# Minibinder design against a Bacillus cytosolic protein

The target is a cytosolic protein from Bacillus, or possibly one domain of it.

Target sequence: MSVLQKIQGFFSTHAETSDRHPVDELKSRYYKATAKQALEAVLDTLEGLDGCTVISVSEERGEVNAEAKKPRKSFVVATVVSVRPFETAVDFNVSTETFLPTDFGSSRGMVSTFYKELDRKLTKAKPNN

Starting binder sequence: SEEEINDEFSRLFDEIDDAAKRLDKSSPDYEKQKADFLAAGSKFAAFLYKNYGEHYFFEDFLN

Modelled complex:
Amino acid sequence: MSVLQKIQGFFSTHAETSDRHPVDELKSRYYKATAKQALEAVLDTLEGLDGCTVISVSEERGEVNAEAKKPRKSFVVATVVSVRPFETAVDFNVSTETFLPTDFGSSRGMVSTFYKELDRKLTKAKPNN
Amino acid sequence: SEEEINDEFSRLFDEIDDAAKRLDKSSPDYEKQKADFLAAGSKFAAFLYKNYGEHYFFEDFLN
């Protein structure tokens, strides 16, 4: 990861996961589950968090939109995509509402929390690198 | 407790975010606005260092 990429990540108000994310905790996670099972686990995770409200769900797109009030007002999008019959990727995009150029790691911490809870509900398909 | 730490994080973040929103270099009150921002920033910086080991210099946000 270049110095510029690290600086841009440090001064950010959002966190987005992806397969090739340079930060390990923001790499997409894969679970031994159908897309429907993963989506249900995501809903259970988001609805179970204090201050988190699910706004919309699209089973067709495998997408959940939620608003979190803690630690700071944030917009959450979770996406599930089946890559094999019993292997589904789950991704998160979290954006913090602030007048500052950083959220002090809040959005990244929320992703970590979501994955920690999801790991308790589902079996990971691949170990973390 | 982790819940208490998260609540304090949220409260301190709200304080400095509100202070940042009020900054206006063209205001006759700018020096007070700046002092209020740096005071809120000092409290938040101490909290972030104590709980997460992070170092922030809120003067850097004034330019």

Nothing here is measured: every structure and every effect on binding is a computed prediction.

## The first helix and the target's loops

The first mutant combines A20Y and F44V. In the starting binder, A20 on the first helix touches the target's L100, and F44 on the second rests against the target's F104. With these edits, the binder should bind more avidly than the starting design, and it becomes the running best. Y20 spreads across the target's F99, L100 and P101, while V44 still reaches F104. The binder's D7 also gains a salt bridge to K70, and its I16 meets L100. A broad ring plausibly covers this nonpolar loop better than a methyl group, though either edit could contribute.

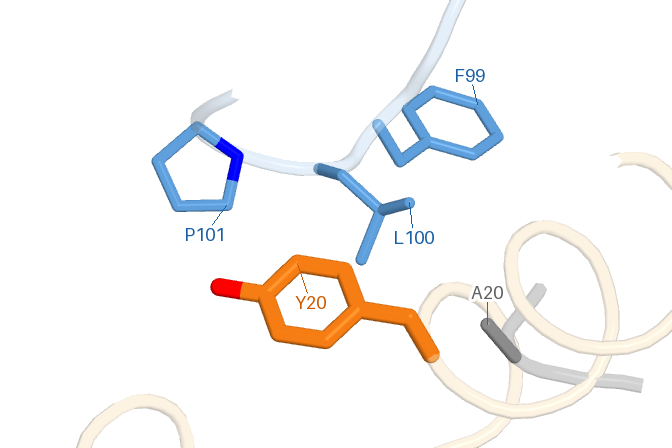
A20Y beside the target's F99, L100 and P101, with the old side chain gray, the new one orange and target residues blue. Only one of the repeated predictions is pictured each time, with dashes for its possible hydrogen bonds; some don't hold up in repeat predictions, and the text doesn't count them.

N6L replaces a first-helix asparagine that has no lasting contact with the target. With leucine in place, the binder is predicted to outperform the running best, and the edit is kept. L6 lies against the target's P71, probably giving the proline ring a nonpolar partner.

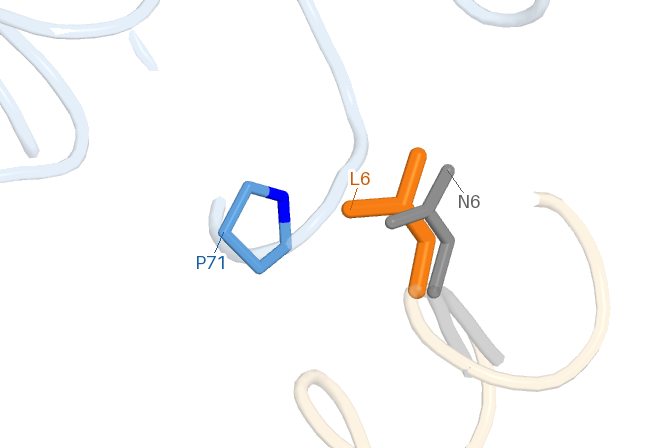
N6L and the target's P71.

F9M and F13Q change neighboring turns of the same helix. The binder's F9 touches the target's P71 and F104, and F13 lies among R72, T98, L100, D103 and F104. When both edits go in, predicted affinity falls sharply. The mutant has no reliable placement on the target. Removing both rings likely strips the interface of central nonpolar bulk, but their shares cannot be separated.

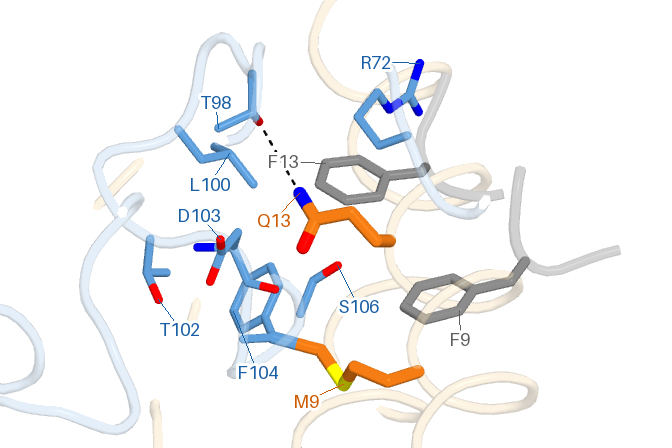
F13Q and F9M with the target's R72, T98, L100, T102, D103, F104 and S106.

D14Y alters a first-helix aspartate that forms a salt bridge with the target's R72. The computed outcome, relative to the running best, is a large loss. No dependable bound arrangement emerges. Tyrosine cannot supply the negative charge that pairs with arginine, and its bulk may also be hard to accommodate.

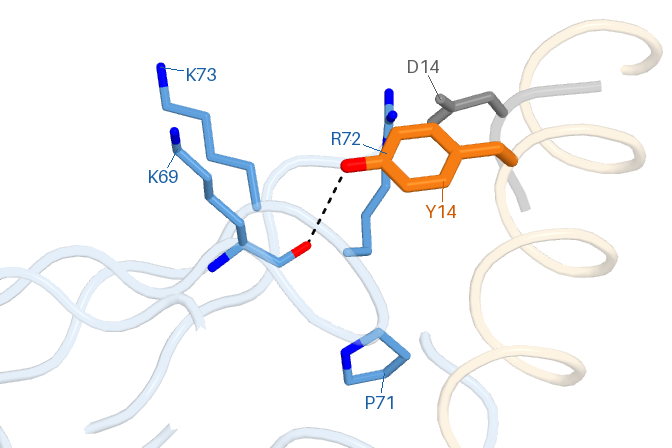
D14Y with the target's K69, P71, R72 and K73.

L6R swaps the leucine lying against the target's P71 for a long, charged side chain. Once it is made, the modelled interaction is severely undermined. R6 only grazes the target's D50 and K70. It likely gives up a nonpolar contact while bringing positive charge toward an already basic loop.

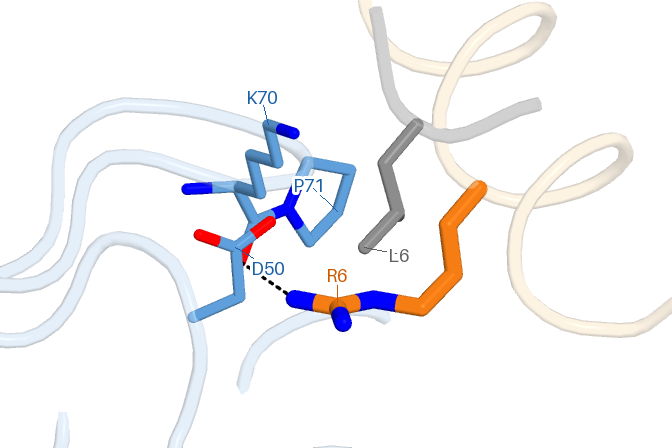
L6R with the target's D50, K70 and P71.

## The nonpolar face and its edges

I16V and L48A shrink side chains on the binder's first and second helices. I16 touches the target's L100 and F104, and L48 also touches F104. The binder with this pair should bind far less avidly than the running best. Its position on the target is uncertain, though trimming both residues could leave gaps around F104 or loosen the binder's own core.

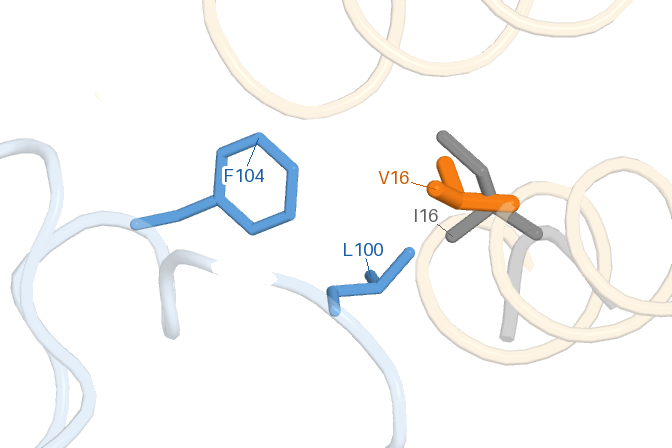
I16V with the target's L100 and F104.

E3T changes a glutamate near the binder's N-terminus that sits close to the target's D50, also negatively charged. With threonine in place, the binder is expected to outperform the running best, and this edit carries forward. T3 just brushes K70, and the binder's L6 loses its contact with P71. With so little new contact, relief of charge repulsion is the likeliest explanation.

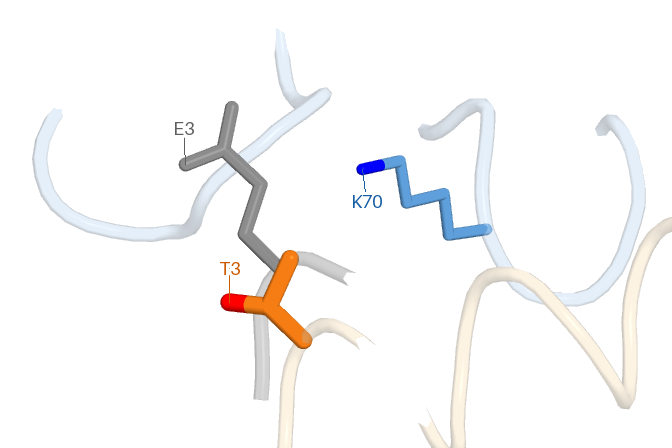
E3T and the target's K70.

The next mutant pairs I16T with Y20F. In the running best, I16 contacts the target's L100, and Y20 covers F99, L100 and P101. When these edits go in, predicted affinity drops steeply. T16 still meets L100, and F20 keeps F99 and L100 but not P101. Elsewhere, the binder's F9 gains the target's S106, F37 gains L100, and F61 trades L100 for F11. A polar threonine in a nonpolar patch, the missing tyrosine hydroxyl, or both may unsettle the fit.

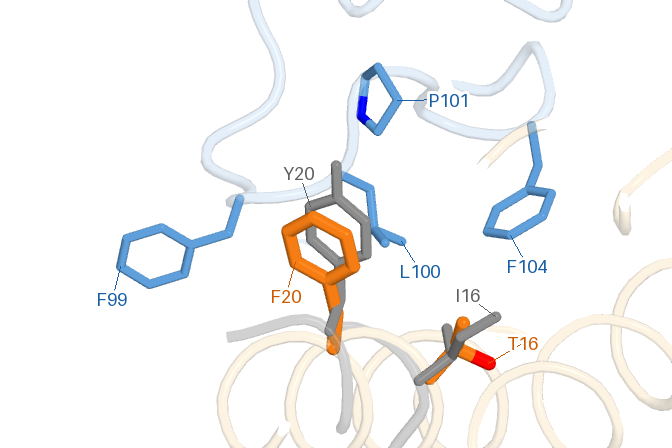
Y20F and I16T with the target's F99, L100, P101 and F104.

K21G and F57N come together. The binder's K21, on the first helix, leans on the target's F99, while F57, in the loop before the third helix, makes no sustained target contact. Against the running best, the computed outcome is a gain, and both edits stay. G21 hardly reaches F99, and N57 remains off the interface. The binder's L6 returns to P71, and D17 gains nonpolar contact with T98. These shifts suggest a small resettling but do not clearly explain the gain or assign it to either edit.

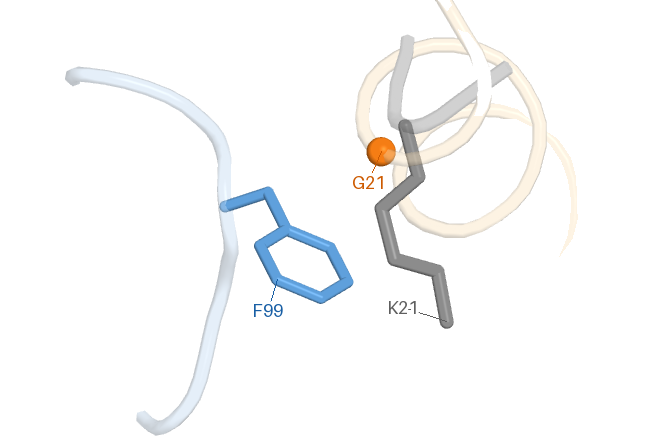
K21G and the target's F99.

## The binder's loop and the surface around target F104

Y56S replaces a binder loop tyrosine that touches the target's F10 and F104. Once this edit is made, the predicted interaction is greatly weakened. The mutant cannot be placed with confidence. Serine retains a hydroxyl but probably lacks the reach and surface to span those aromatic rings.

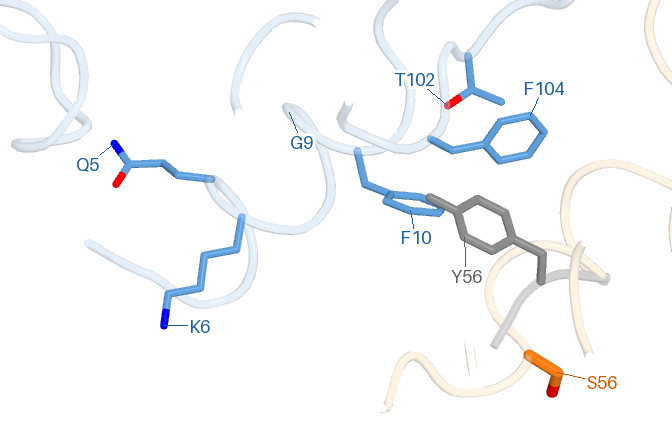
Y56S with the target's Q5, K6, G9, F10, T102 and F104.

Y20R and Y56F change the tyrosine covering the target's F99, L100 and P101, and the one touching F10 and F104. The binder carrying both should bind much less avidly than the running best. No trustworthy complex results. Arginine seems a poor match for the nonpolar loop, but the hydroxyl at position 56 may matter too, so this mutant does not establish whether phenylalanine is tolerated there.

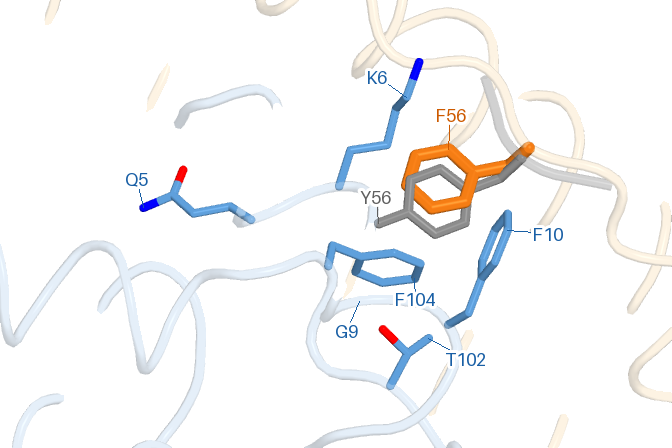
Y56F, with the mutant laid onto the earlier design's pose, beside the target's Q5, K6, G9, F10, T102 and F104.

F13Q appears again, now with V44F, which restores a starting residue. The binder's F13 contacts the target's R72, T98, L100, D103 and F104, and V44 contacts F104. With these edits in place, the binder is predicted to underperform the running best by a wide margin. Q13 retains only R72, while F44 still touches F104. The binder's F9 gains S106, and its D7 comes near the like-charged D50. Both mutants containing F13Q fare badly, which points to the lost ring, although neither isolates it.

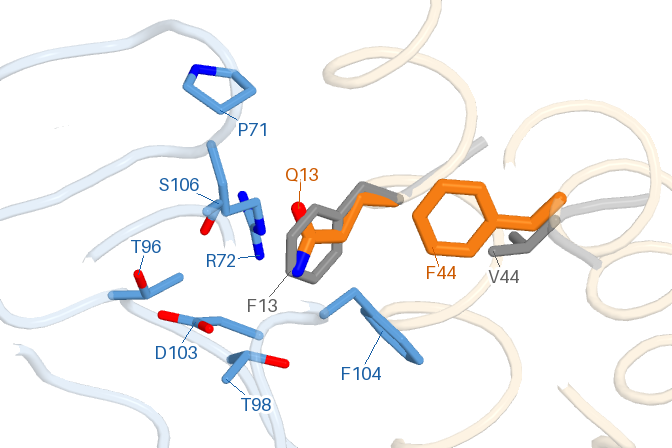
F13Q and V44F with the target's P71, R72, T96, T98, D103, F104 and S106.

Y20I changes only the tyrosine lying across the target's F99, L100 and P101. When isoleucine goes in, expected affinity falls. I20 keeps F99 and L100 but misses P101. Being nonpolar is apparently not enough here, and tyrosine's length and flat face may suit the loop better.

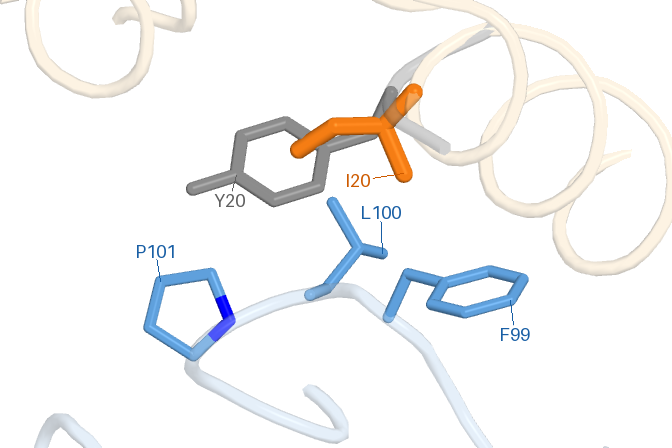
Y20I with the target's F99, L100 and P101.

L48N puts an amide in place of the second-helix leucine that meets the target's F104. Compared with the running best, the modelled outcome is a loss. N48 makes only glancing contact with F104. Asparagine is close to leucine in size, but its polarity likely suits the phenyl ring poorly.

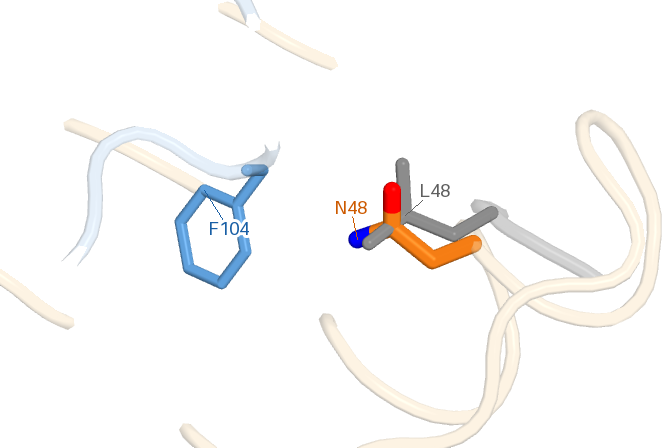
L48N and the target's F104.

## Along the first and second helices

D17F replaces a first-helix aspartate that forms a salt bridge with the target's R72 and hydrogen bonds with T98 and the backbone of F99. Once it is made, the computed interaction is badly undermined. There is no credible bound position to inspect. Phenylalanine can make none of these polar bonds and would likely crowd the groups that need them.

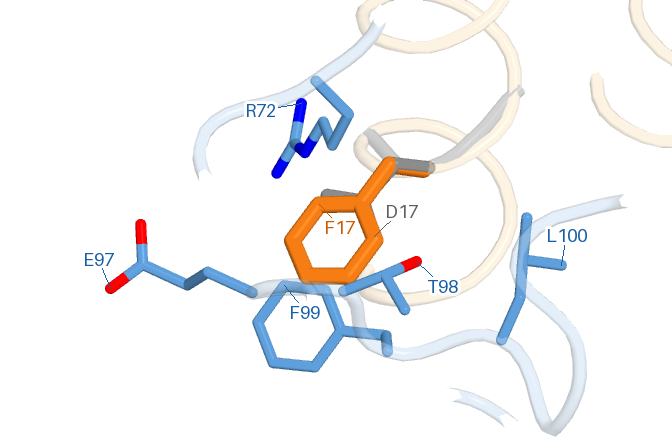
D17F, with the mutant laid onto the earlier design's pose, beside the target's R72, E97, T98, F99 and L100.

L6F exchanges the leucine against the target's P71 for an aromatic residue. The binder with this edit should bind less avidly than the running best. F6 only skims P71. Taken with the asparagine and arginine results, this suggests that the site prefers a medium-sized aliphatic side chain to a polar one or a rigid ring.

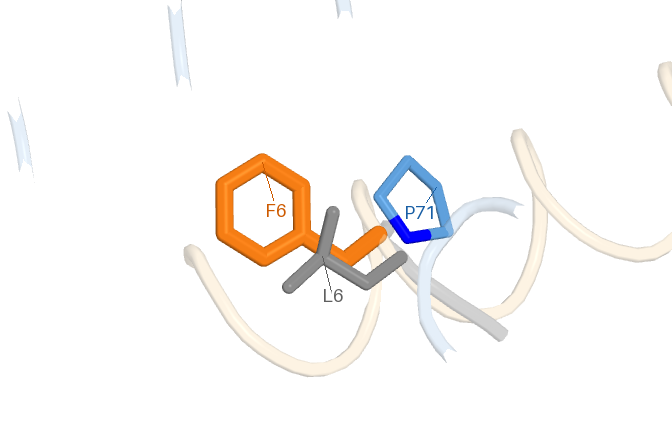
L6F and the target's P71.

A45G removes a methyl group from the second helix, at a position with no persistent target contact. With glycine in place, the binder is predicted to outperform the running best, and the edit is kept. G45 also stays clear of the target, while the binder's I16 gains contact with F104 and V44 loses it. The helices may settle slightly differently, but the contacts leave the gain largely unexplained.

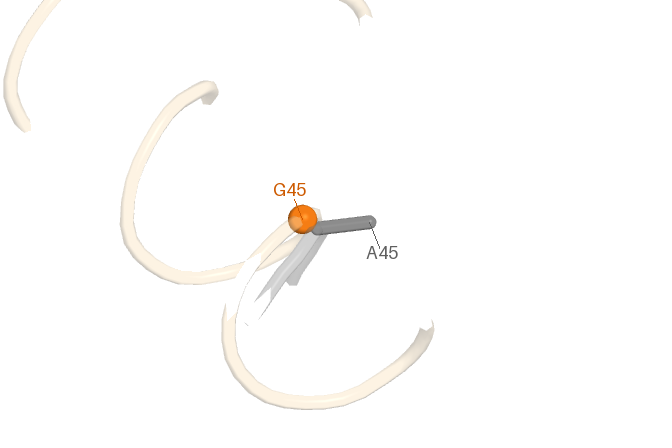
A45G, with no target residue close enough to be drawn.

## The whole interface

The best design overall carries E3T, N6L, A20Y, K21G, F44V, A45G and F57N. It is predicted to bind far better than the starting design, with a confidently modelled interface.

Final binder sequence: SETEILDEFSRLFDEIDDAYGRLDKSSPDYEKQKADFLAAGSKVGAFLYKNYGEHYNFEDFLN

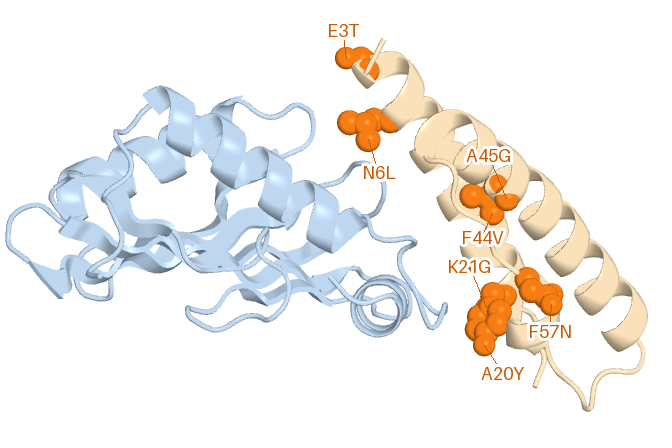
The final complex, with the target pale blue, the binder pale orange and side chains that differ from the start shown as orange spheres.

The predictions favor nonpolar cover for the target's F99 to F104 loop. The binder's F9, F13, I16, L48, Y56 and F58 surround F104, while Y20 covers F99 and L100, and F61 lies along L100, P101 and T102. Single edits support tyrosine at positions 20 and 56 and leucine at 48. The case for rings at 9 and 13 and isoleucine at 16 rests on paired edits.

At the target's K70 to R72 loop, the predictions favor leucine at binder position 6 against P71, and aspartates at 14 and 17 paired with R72. D17 also hydrogen bonds to T98 and the F99 backbone. The binder's D7 salt bridge to K70 and S10 hydrogen bond to the P71 backbone are present but untested.

The computed results argue against aromatic replacements for D14 or D17, arginine or phenylalanine at position 6, an acidic side chain at position 3 near the target's D50, and smaller or more polar residues at positions 13, 16, 48 and 56.